# Minibinder design against a Caulobacter DUF2155 domain-containing protein

The target was a DUF2155 domain-containing protein from an unclassified Caulobacter.

Target sequence: MAIIQALDKVTTETMRFEAPVGQPIRYKTLIFTVRACETSAADEIAPVTAAYVVVDTQPKAVSGRIAPAGRQIYKGWMYANAPGVHPLEHPVYDAWLIACKASSPEAPVVKR

Starting binder: SVEEELREIYEDFVYIARNSKLSLKELREKASDYIYYMALIAENAGDEDAFRYFMRKIIELLREVERERQ

Predicted starting complex, target first:
């Protein structure tokens, strides 16, 4: 389970939410799918918490116009200890990994 | 006119904000939808200045509505 924090750059509001691995989670017009959430094993020099996250948009129609097609705006690892490496390509929202709960002790960053 | 198209979209949002029964939370969610839609139009035209102008106008409008309702 990943703990994700999202920012709405329009309102400056933030929200944290839980994203169970394999379960799509809707935040506003974004869909977060976490495929892995890992914390590095005790044999690491420094603990690394990482999640493999896919973010898709589900835009809404406005002013009687046709809704735009959804886009995948992120697919890759997020690291709690190095936020902002790959910001979301979205003019309104950004998001970061905060933590993994009940995650495996192995983290993919170390074995790559 | 990219500016004319963005202005039409902005004016439609103004009408919703002033005449709808939407909660502040619902209105903020709609603002996010409108801003993203404007960003797509501006990206196609390469007019980031127009996008930023109307994005700021929407943010200012939300602040006005919040003050008026509280």
């Amino acid at each position: 389970m990943a703990i994700i924090q999202a920012l709405d750059k329009v309102t400056t509001e933030t929200m944290r939410f839980e994203a169970p691995v394999g379960q799509p989670i809707r935040y506003k017009t974004l869909i977060f799918t976490v495929r892995a959430c890992e914390t590095s094993a005790a044999d690491e020099i420094a603990p690394v918490t990482a999640a493999y996250v896919v973010v898709d948009t589900q835009p809404k129609a406005v002013s009687g116009r046709i809704a735009p097609a959804g886009r995948q705006i992120y697919k890759g690892w997020m690291y709690a200890n190095a936020p902002g490496v790959h910001p979301l390509e979205h003019p309104v929202y950004d998001a970061w990994l905060i933590a993994c709960k009940a995650s495996s002790p192995e983290a993919p960053v170390v074995k790559r | 006119s990219v500016e004319e198209e963005l202005r039409e979209i902005y004016e439609d949002f103004v009408y919703i904000a002033r005449n709808s029964k939407l909660s502040l939370k619902e209105l903020r969610e709609k603002a996010s939808d409108y801003i993203y839609y404007m960003a797509l139009i501006a990206e196609n035209a390469g007019d980031e200045d127009a996008f930023r102008y109307f994005m700021r106008k929407i943010i200012e409008l939300l602040r006005e509505v919040e003050r008026e309702r509280q």

All structures and binding effects described here were computed, and none was measured.

## Helices 1 and 2 beside the target's Arg65 loop

Trial 1 changed the binder's isoleucine 9 to leucine (helix 1) and tyrosine 37 to glutamate (helix 2). Predicted affinity fell, and the starting design remained the baseline. Ile9 had rested against target Arg65, while Tyr37 had covered target Val62, Arg65 and Pro68 and hydrogen-bonded to the Ile66 backbone. The variant could not be placed reliably. A charged glutamate may be a poor fit for that largely nonpolar patch, although the changes were not separated.

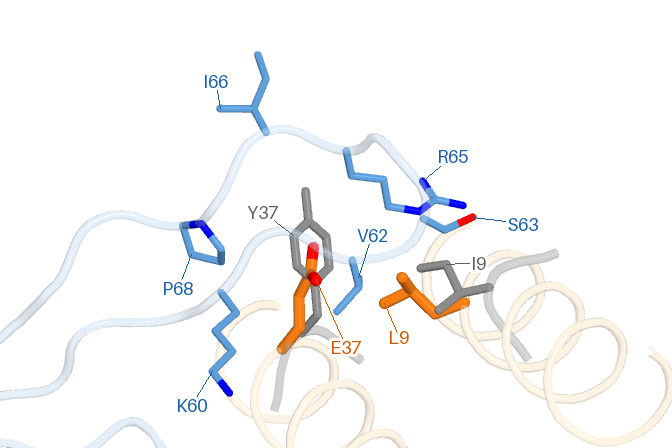
Tyrosine 37 to glutamate and isoleucine 9 to leucine near target Val62, Arg65 and Pro68, with old side chains gray, new ones orange and target residues blue. Throughout, dashed lines are the polar contacts of just the one model drawn; only those that persist from model to model count as bonds in the text.

Trial 2 changed aspartate 12 to glutamate (helix 1) and serine 32 to threonine (helix 2). The pair outperformed the baseline in silico and replaced it. Asp12 had hydrogen-bonded to target Ser63, whereas the longer Glu12 formed a salt bridge with target Arg65, which binder Glu5 and Glu8 gave up. Thr32 lacked the serine's hydrogen bond to target Asp8 and only grazed target Val10 and Thr11. The binder also shifted, bringing its Tyr36 to target Asp8, Thr29 and Val92, so the gain had no single clear source.

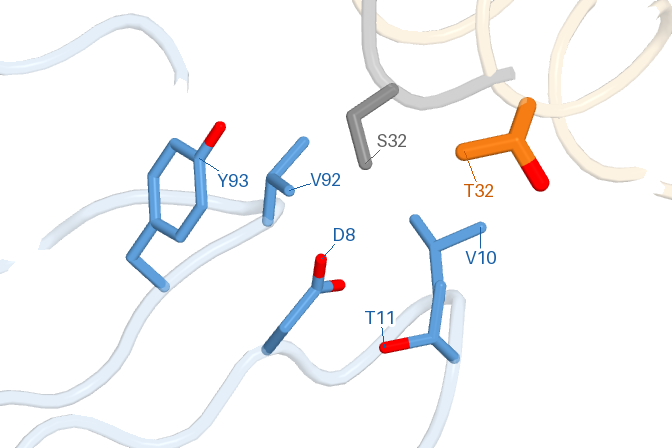
Serine 32 to threonine, with target Asp8, Val10, Thr11, Val92 and Tyr93.

Trial 3 changed tyrosine 37 to methionine and alanine 39 to leucine, both in helix 2. This design was a far poorer predicted binder and was dropped. Tyr37 had lain across target Ala61, Val62, Arg65 and Pro68, and Ala39 had just reached target His90 and Val92. No dependable binding arrangement emerged, leaving no new contacts to explain the drop.

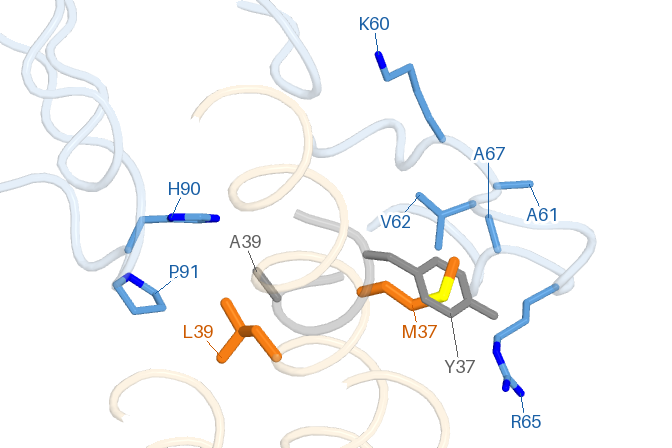
Tyrosine 37 to methionine and alanine 39 to leucine, with target Val62, Arg65, His90 and Pro91.

## Around the target's Val10

Trial 4 changed glutamate 3 to tyrosine (helix 1) and isoleucine 35 to valine (helix 2). Predicted affinity rose, and both changes entered the baseline. Neither residue at position 3 made lasting contact with the target. Ile35 had sat against target Val10, and Val35 met both Val10 and Val92. As the binder shifted, its Arg28 reached target Thr11 and Glu13, and its Glu12 hydrogen-bonded to Ser63. The smaller valine may have let the helix settle better, though its effect was not isolated.

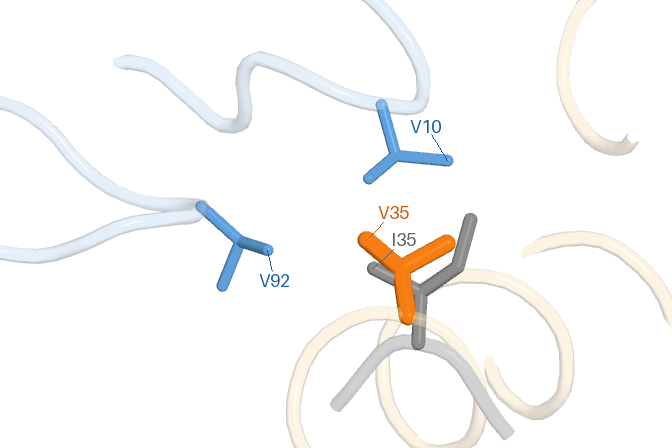
Isoleucine 35 to valine, with target Val10 and Val92.

Trial 5 changed isoleucine 59 to histidine in helix 3. The model rated this variant much less likely to bind, and it was discarded. Ile59 had made a hydrophobic contact with target Val10, and with histidine there the binder found no convincing position. A polar ring probably suited that spot badly, and it may also have disturbed the packing of the binder's own helices.

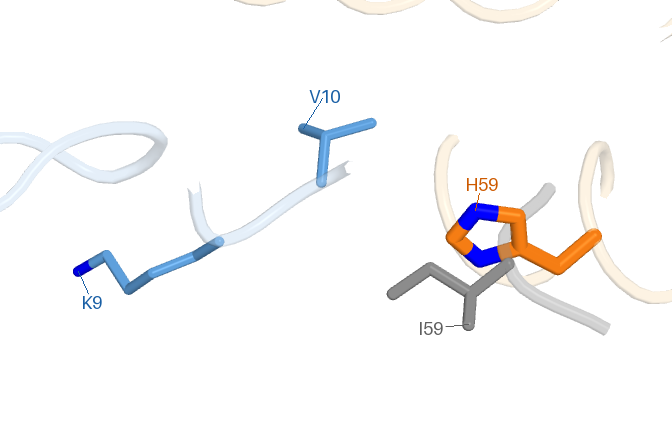
Isoleucine 59 to histidine, with target Lys9 and Val10.

Trial 6 changed alanine 31 to arginine and tyrosine 34 to phenylalanine, both in helix 2. Predicted affinity fell sharply, so the baseline stood. Ala31 had been in faint contact with target Val10, and Tyr34 had leaned on target Val62. The modelled complex became uncertain. Arginine may have been too bulky and charged beside Val10, or the tyrosine's hydroxyl, which had bonded to target Ser63 in the starting design, may have been missed.

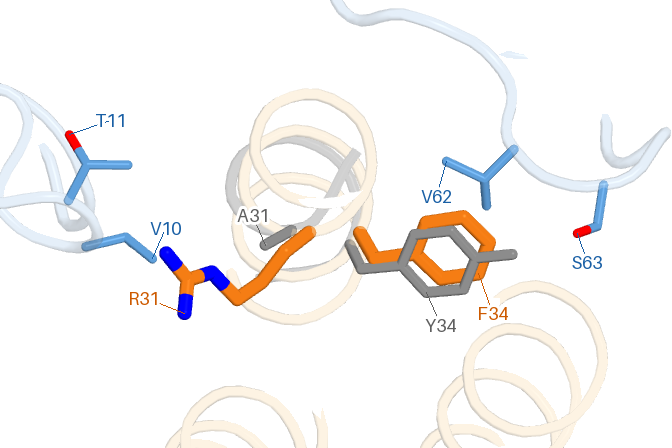
Tyrosine 34 to phenylalanine and alanine 31 to arginine, with target Val10, Thr11, Val62 and Ser63.

## The face of helix 2 and neighbouring helix 1

Trial 7 changed glutamate 12 to serine (helix 1) and aspartate 33 to methionine (helix 2). The variant underperformed in silico and was not kept. Glu12 had bonded to target Ser63 and paired with Arg65, but the short, neutral serine only brushed Ser63. Met33 lay against target Lys60, as the aspartate had. Binder Glu5 and Glu8 resumed their salt bridges with Arg65, while binder Thr32 and Val35 lost target Val92. Removing either acid could have contributed.

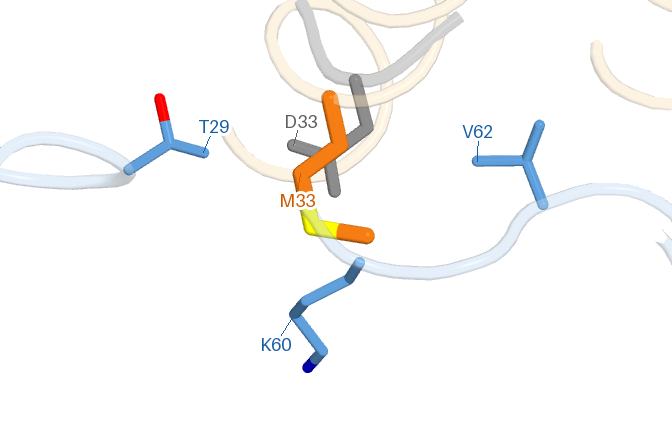
Aspartate 33 to methionine, with target Thr29, Lys60 and Val62.

Trial 8 changed tyrosine 36 to leucine in helix 2. The result was expected to be a stronger binder and became the baseline. Tyr36 had spread over target Pro59, His90, Pro91 and Val92, whereas Leu36 nestled among Thr29, Val92 and Tyr93. Binder Asp33 also formed a salt bridge with target Lys60, and binder Leu40 reached Pro59. This lone change suggested that a compact aliphatic side chain fitted here better than a long aromatic one with a polar tip.

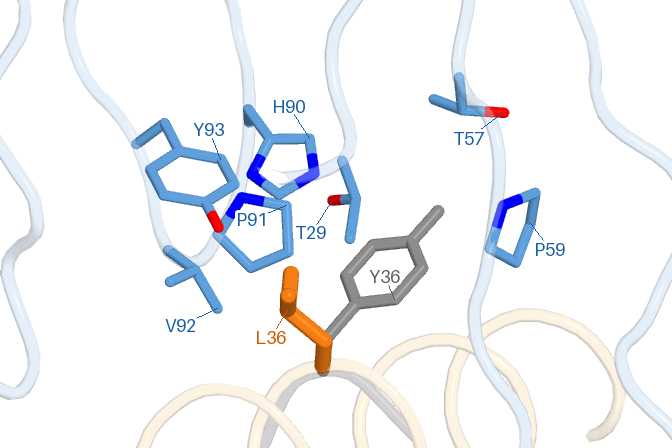
Tyrosine 36 to leucine, with target Thr29, Pro59, His90, Pro91, Val92 and Tyr93.

Trial 9 changed isoleucine 9 to leucine and tyrosine 37 to isoleucine. Predicted affinity held about level, and the baseline was retained. Leu9 sat more fully against target Arg65 than Ile9 had. Ile37 kept target Val62 but lost the tyrosine's contacts with Ala61, Arg65 and Pro68. A smaller hydrophobic residue apparently sufficed here. Tolerance of Leu9 also pointed toward Glu37 as the trouble in trial 1, albeit on a different baseline.

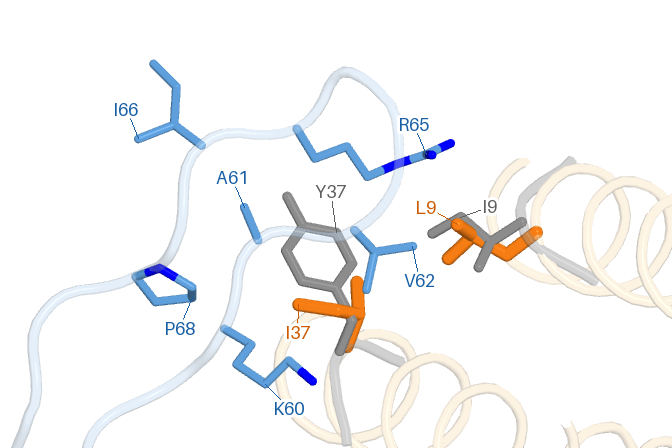
Tyrosine 37 to isoleucine and isoleucine 9 to leucine, with target Ala61, Val62, Arg65 and Pro68.

Trial 10 changed leucine 36 to isoleucine and glutamate 43 to tyrosine, both in helix 2. The design performed much like the baseline in silico and was not adopted. Ile36 kept target Val92 and Tyr93 and traded Thr29 for His90. At position 43, a salt bridge with target Arg71 gave way to tyrosine resting on target Pro91. Either both changes were mild, or their effects offset each other.

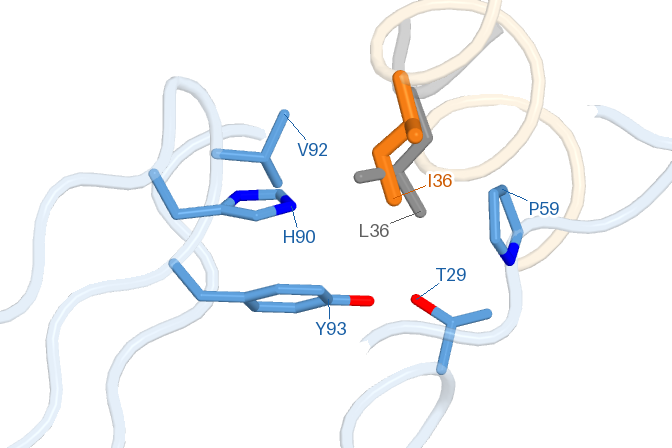
Leucine 36 to isoleucine, with target Thr29, His90, Val92 and Tyr93.

Trial 11 changed tyrosine 37 to methionine alone. By the model, it was about as likely to bind as the baseline, which stayed in place. Met37 preserved the contacts with target Ala61, Val62 and Arg65 but not Pro68, and binder Ile9 moved against Arg65. A flexible nonpolar chain could evidently stand in for the ring on this baseline.

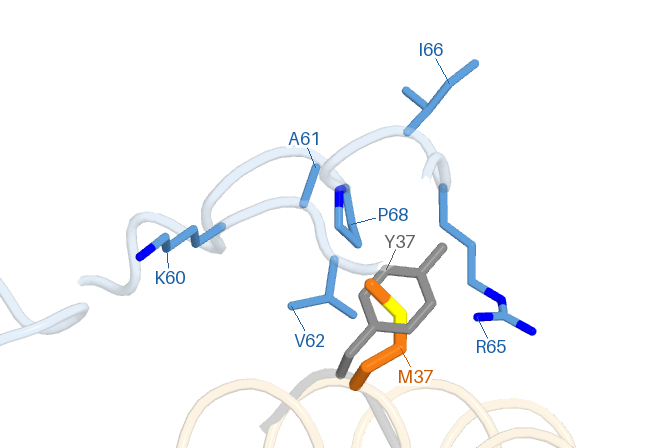
Tyrosine 37 to methionine, with target Ala61, Val62, Arg65 and Pro68.

## Helix 3 and the flanks of helix 2

Trial 12 changed methionine 55 to leucine in helix 3. This variant was expected to be a much weaker binder and was set aside. Met55 had lain against target Lys9, but Leu55 made only a glancing contact with target Val10, and binder Ile59 lost its own contact with Val10. Both side chains are hydrophobic, so shape was the likelier cause: the shorter, branched leucine may have lacked methionine's reach and displaced its neighbour.

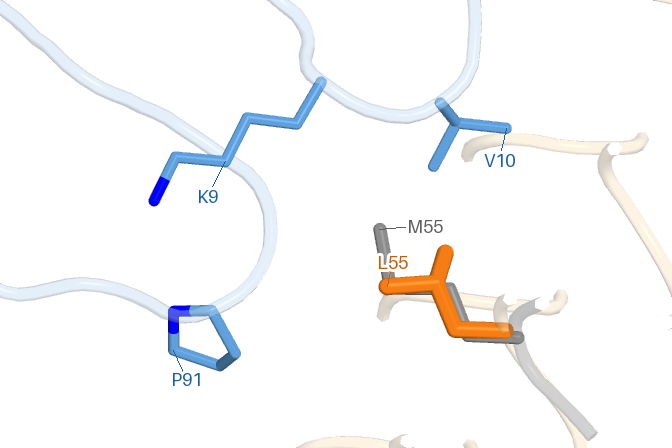
Methionine 55 to leucine, with target Lys9, Val10 and Pro91.

Trial 13 changed alanine 39 to leucine and leucine 40 to aspartate in helix 2. Together they gave a better predicted binder, which became the baseline. Leu39 met target Pro91, as the alanine had, but offered more nonpolar surface. Asp40 kept the leucine's contact with target Pro68 and gave up Pro59. Binder Leu62 reached target Thr11, and the salt bridge from binder Asp33 to Lys60 disappeared. The contacts did not reveal which change helped. Leu39 and Met37 had now each been tolerated, so the result of trial 3 probably reflected their combination or the earlier baseline.

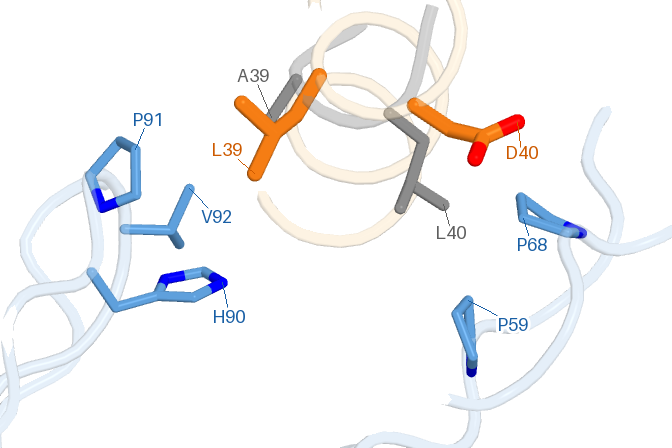
Leucine 40 to aspartate and alanine 39 to leucine, with target Pro59, Pro68 and Pro91.

Trial 14 changed isoleucine 9 to leucine and tyrosine 37 to methionine. Predicted affinity was essentially unchanged, and neither change was carried forward. Leu9 again firmed up a light contact with target Arg65, while Met37 kept target Val62 and Pro68 and exchanged Arg65 for Ala61. Met37 was thus compatible with Leu39 in this setting, which made the earlier baseline the likelier factor in trial 3.

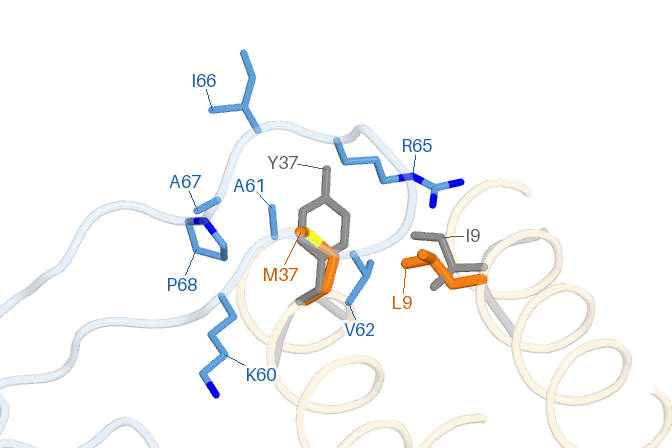
Tyrosine 37 to methionine and isoleucine 9 to leucine, with target Ala61, Val62, Arg65 and Pro68.

Trial 15 changed isoleucine 58 to valine in helix 3. The variant roughly matched the baseline in silico without replacing it. Both side chains only skimmed target Val10, so trimming a methyl group presumably removed little from the interface.

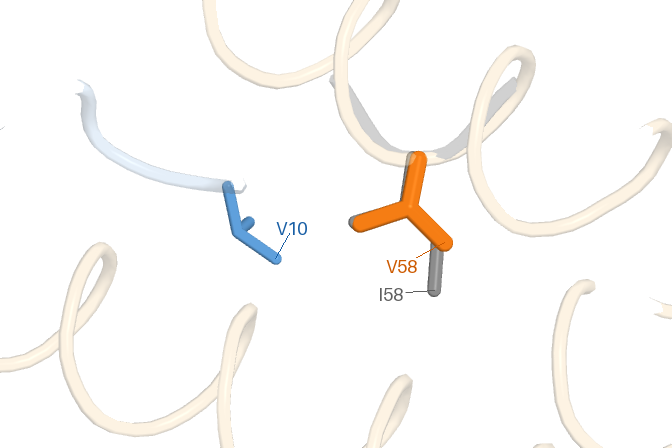
Isoleucine 58 to valine, with target Val10.

Trial 16 changed lysine 30 to glutamate and tyrosine 37 to methionine, both in helix 2. It yielded a comparable predicted binder, and the baseline remained. Position 30 had no consistent target contact with either charge. Met37 covered target Val62, Arg65 and Pro68, as the tyrosine had, and added Ala61. The nonpolar cover on this loop was intact, which probably explained the even result.

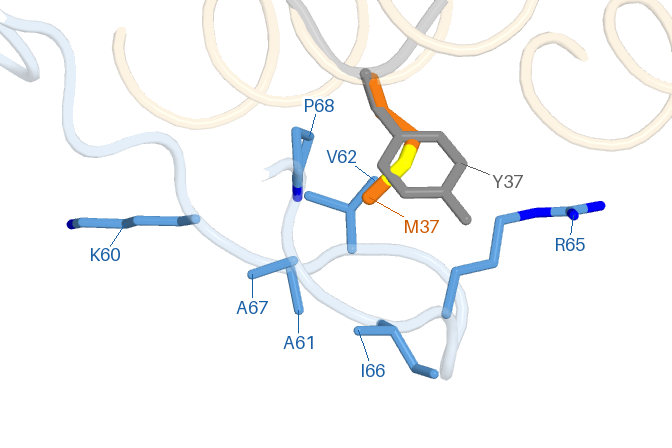
Tyrosine 37 to methionine, with target Ala61, Val62, Arg65 and Pro68.

Trial 17 changed aspartate 33 to serine (helix 2) and phenylalanine 51 to leucine (helix 3). Predicted affinity fell, and the pair was rejected. Asp33 had rested against target Lys60, whereas Ser33 left it and just touched target Val62. Leu51 still met target Pro91, though without an aromatic face to set against the proline ring. Either loss could have mattered.

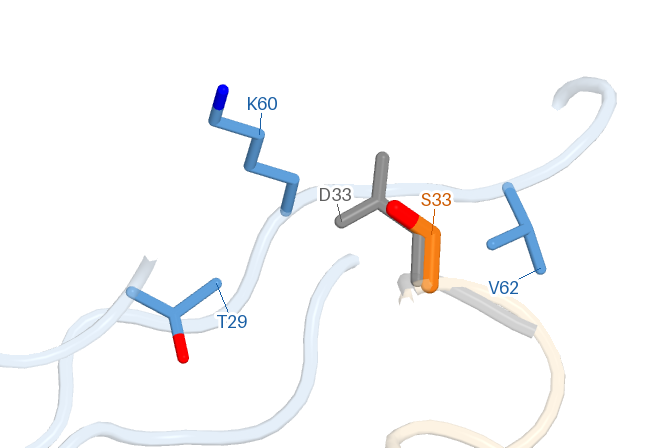
Aspartate 33 to serine, with target Thr29, Lys60 and Val62.

## The overall interface

The best design came from trial 13. It was expected to be a far stronger binder than the start, and its interface was modelled with confidence. It carried Tyr3, Glu12, Thr32, Val35, Leu36, Leu39 and Asp40 in place of the original residues.

Final binder: SVYEELREIYEEFVYIARNSKLSLKELREKATDYVLYMLDIAENAGDEDAFRYFMRKIIELLREVERERQ

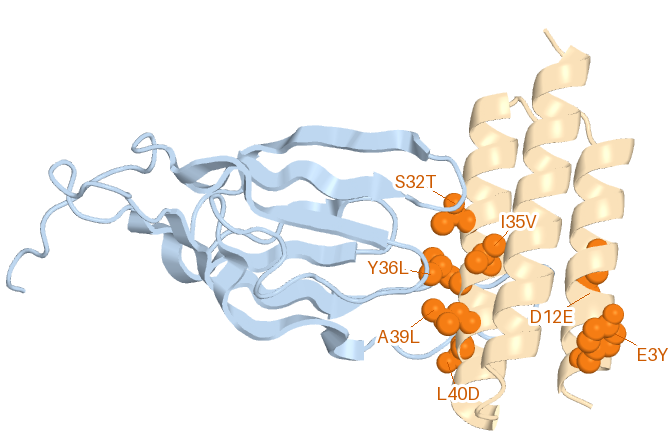
The final complex, with the target pale blue, the binder pale orange and the side chains that differ from the start as orange spheres.

The predictions favored a hydrophobic centre on helix 2, supported by helix 3. Binder Leu36 sat among target Thr29, Val92 and Tyr93, and was the only improvement traced to a single change. Binder Val35 and Ile59 covered target Val10, binder Leu39 and Phe51 covered Pro91, and binder Tyr34 and Tyr37 lay on the loop containing Val62. Position 37 appeared to need nonpolar bulk, with methionine and isoleucine also accepted on later baselines.

Around that centre, the favored design placed binder Glu12 at target Ser63 and Arg65, Thr32 at Asp8, Asp33 at Lys60, Asp40 at Pro68 and Glu43 at Arg71. Individual salt bridges seemed dispensable, since predicted affinity rose in trials that lost the one to Lys60.

The clearest changes to avoid, by the model, were histidine at binder position 59 and leucine in place of Met55, both near target Val10. Glutamate at 37, arginine at 31, phenylalanine at 34, serine at 12, leucine at 51 and replacement of Asp33 were also disfavored, but only as members of paired changes.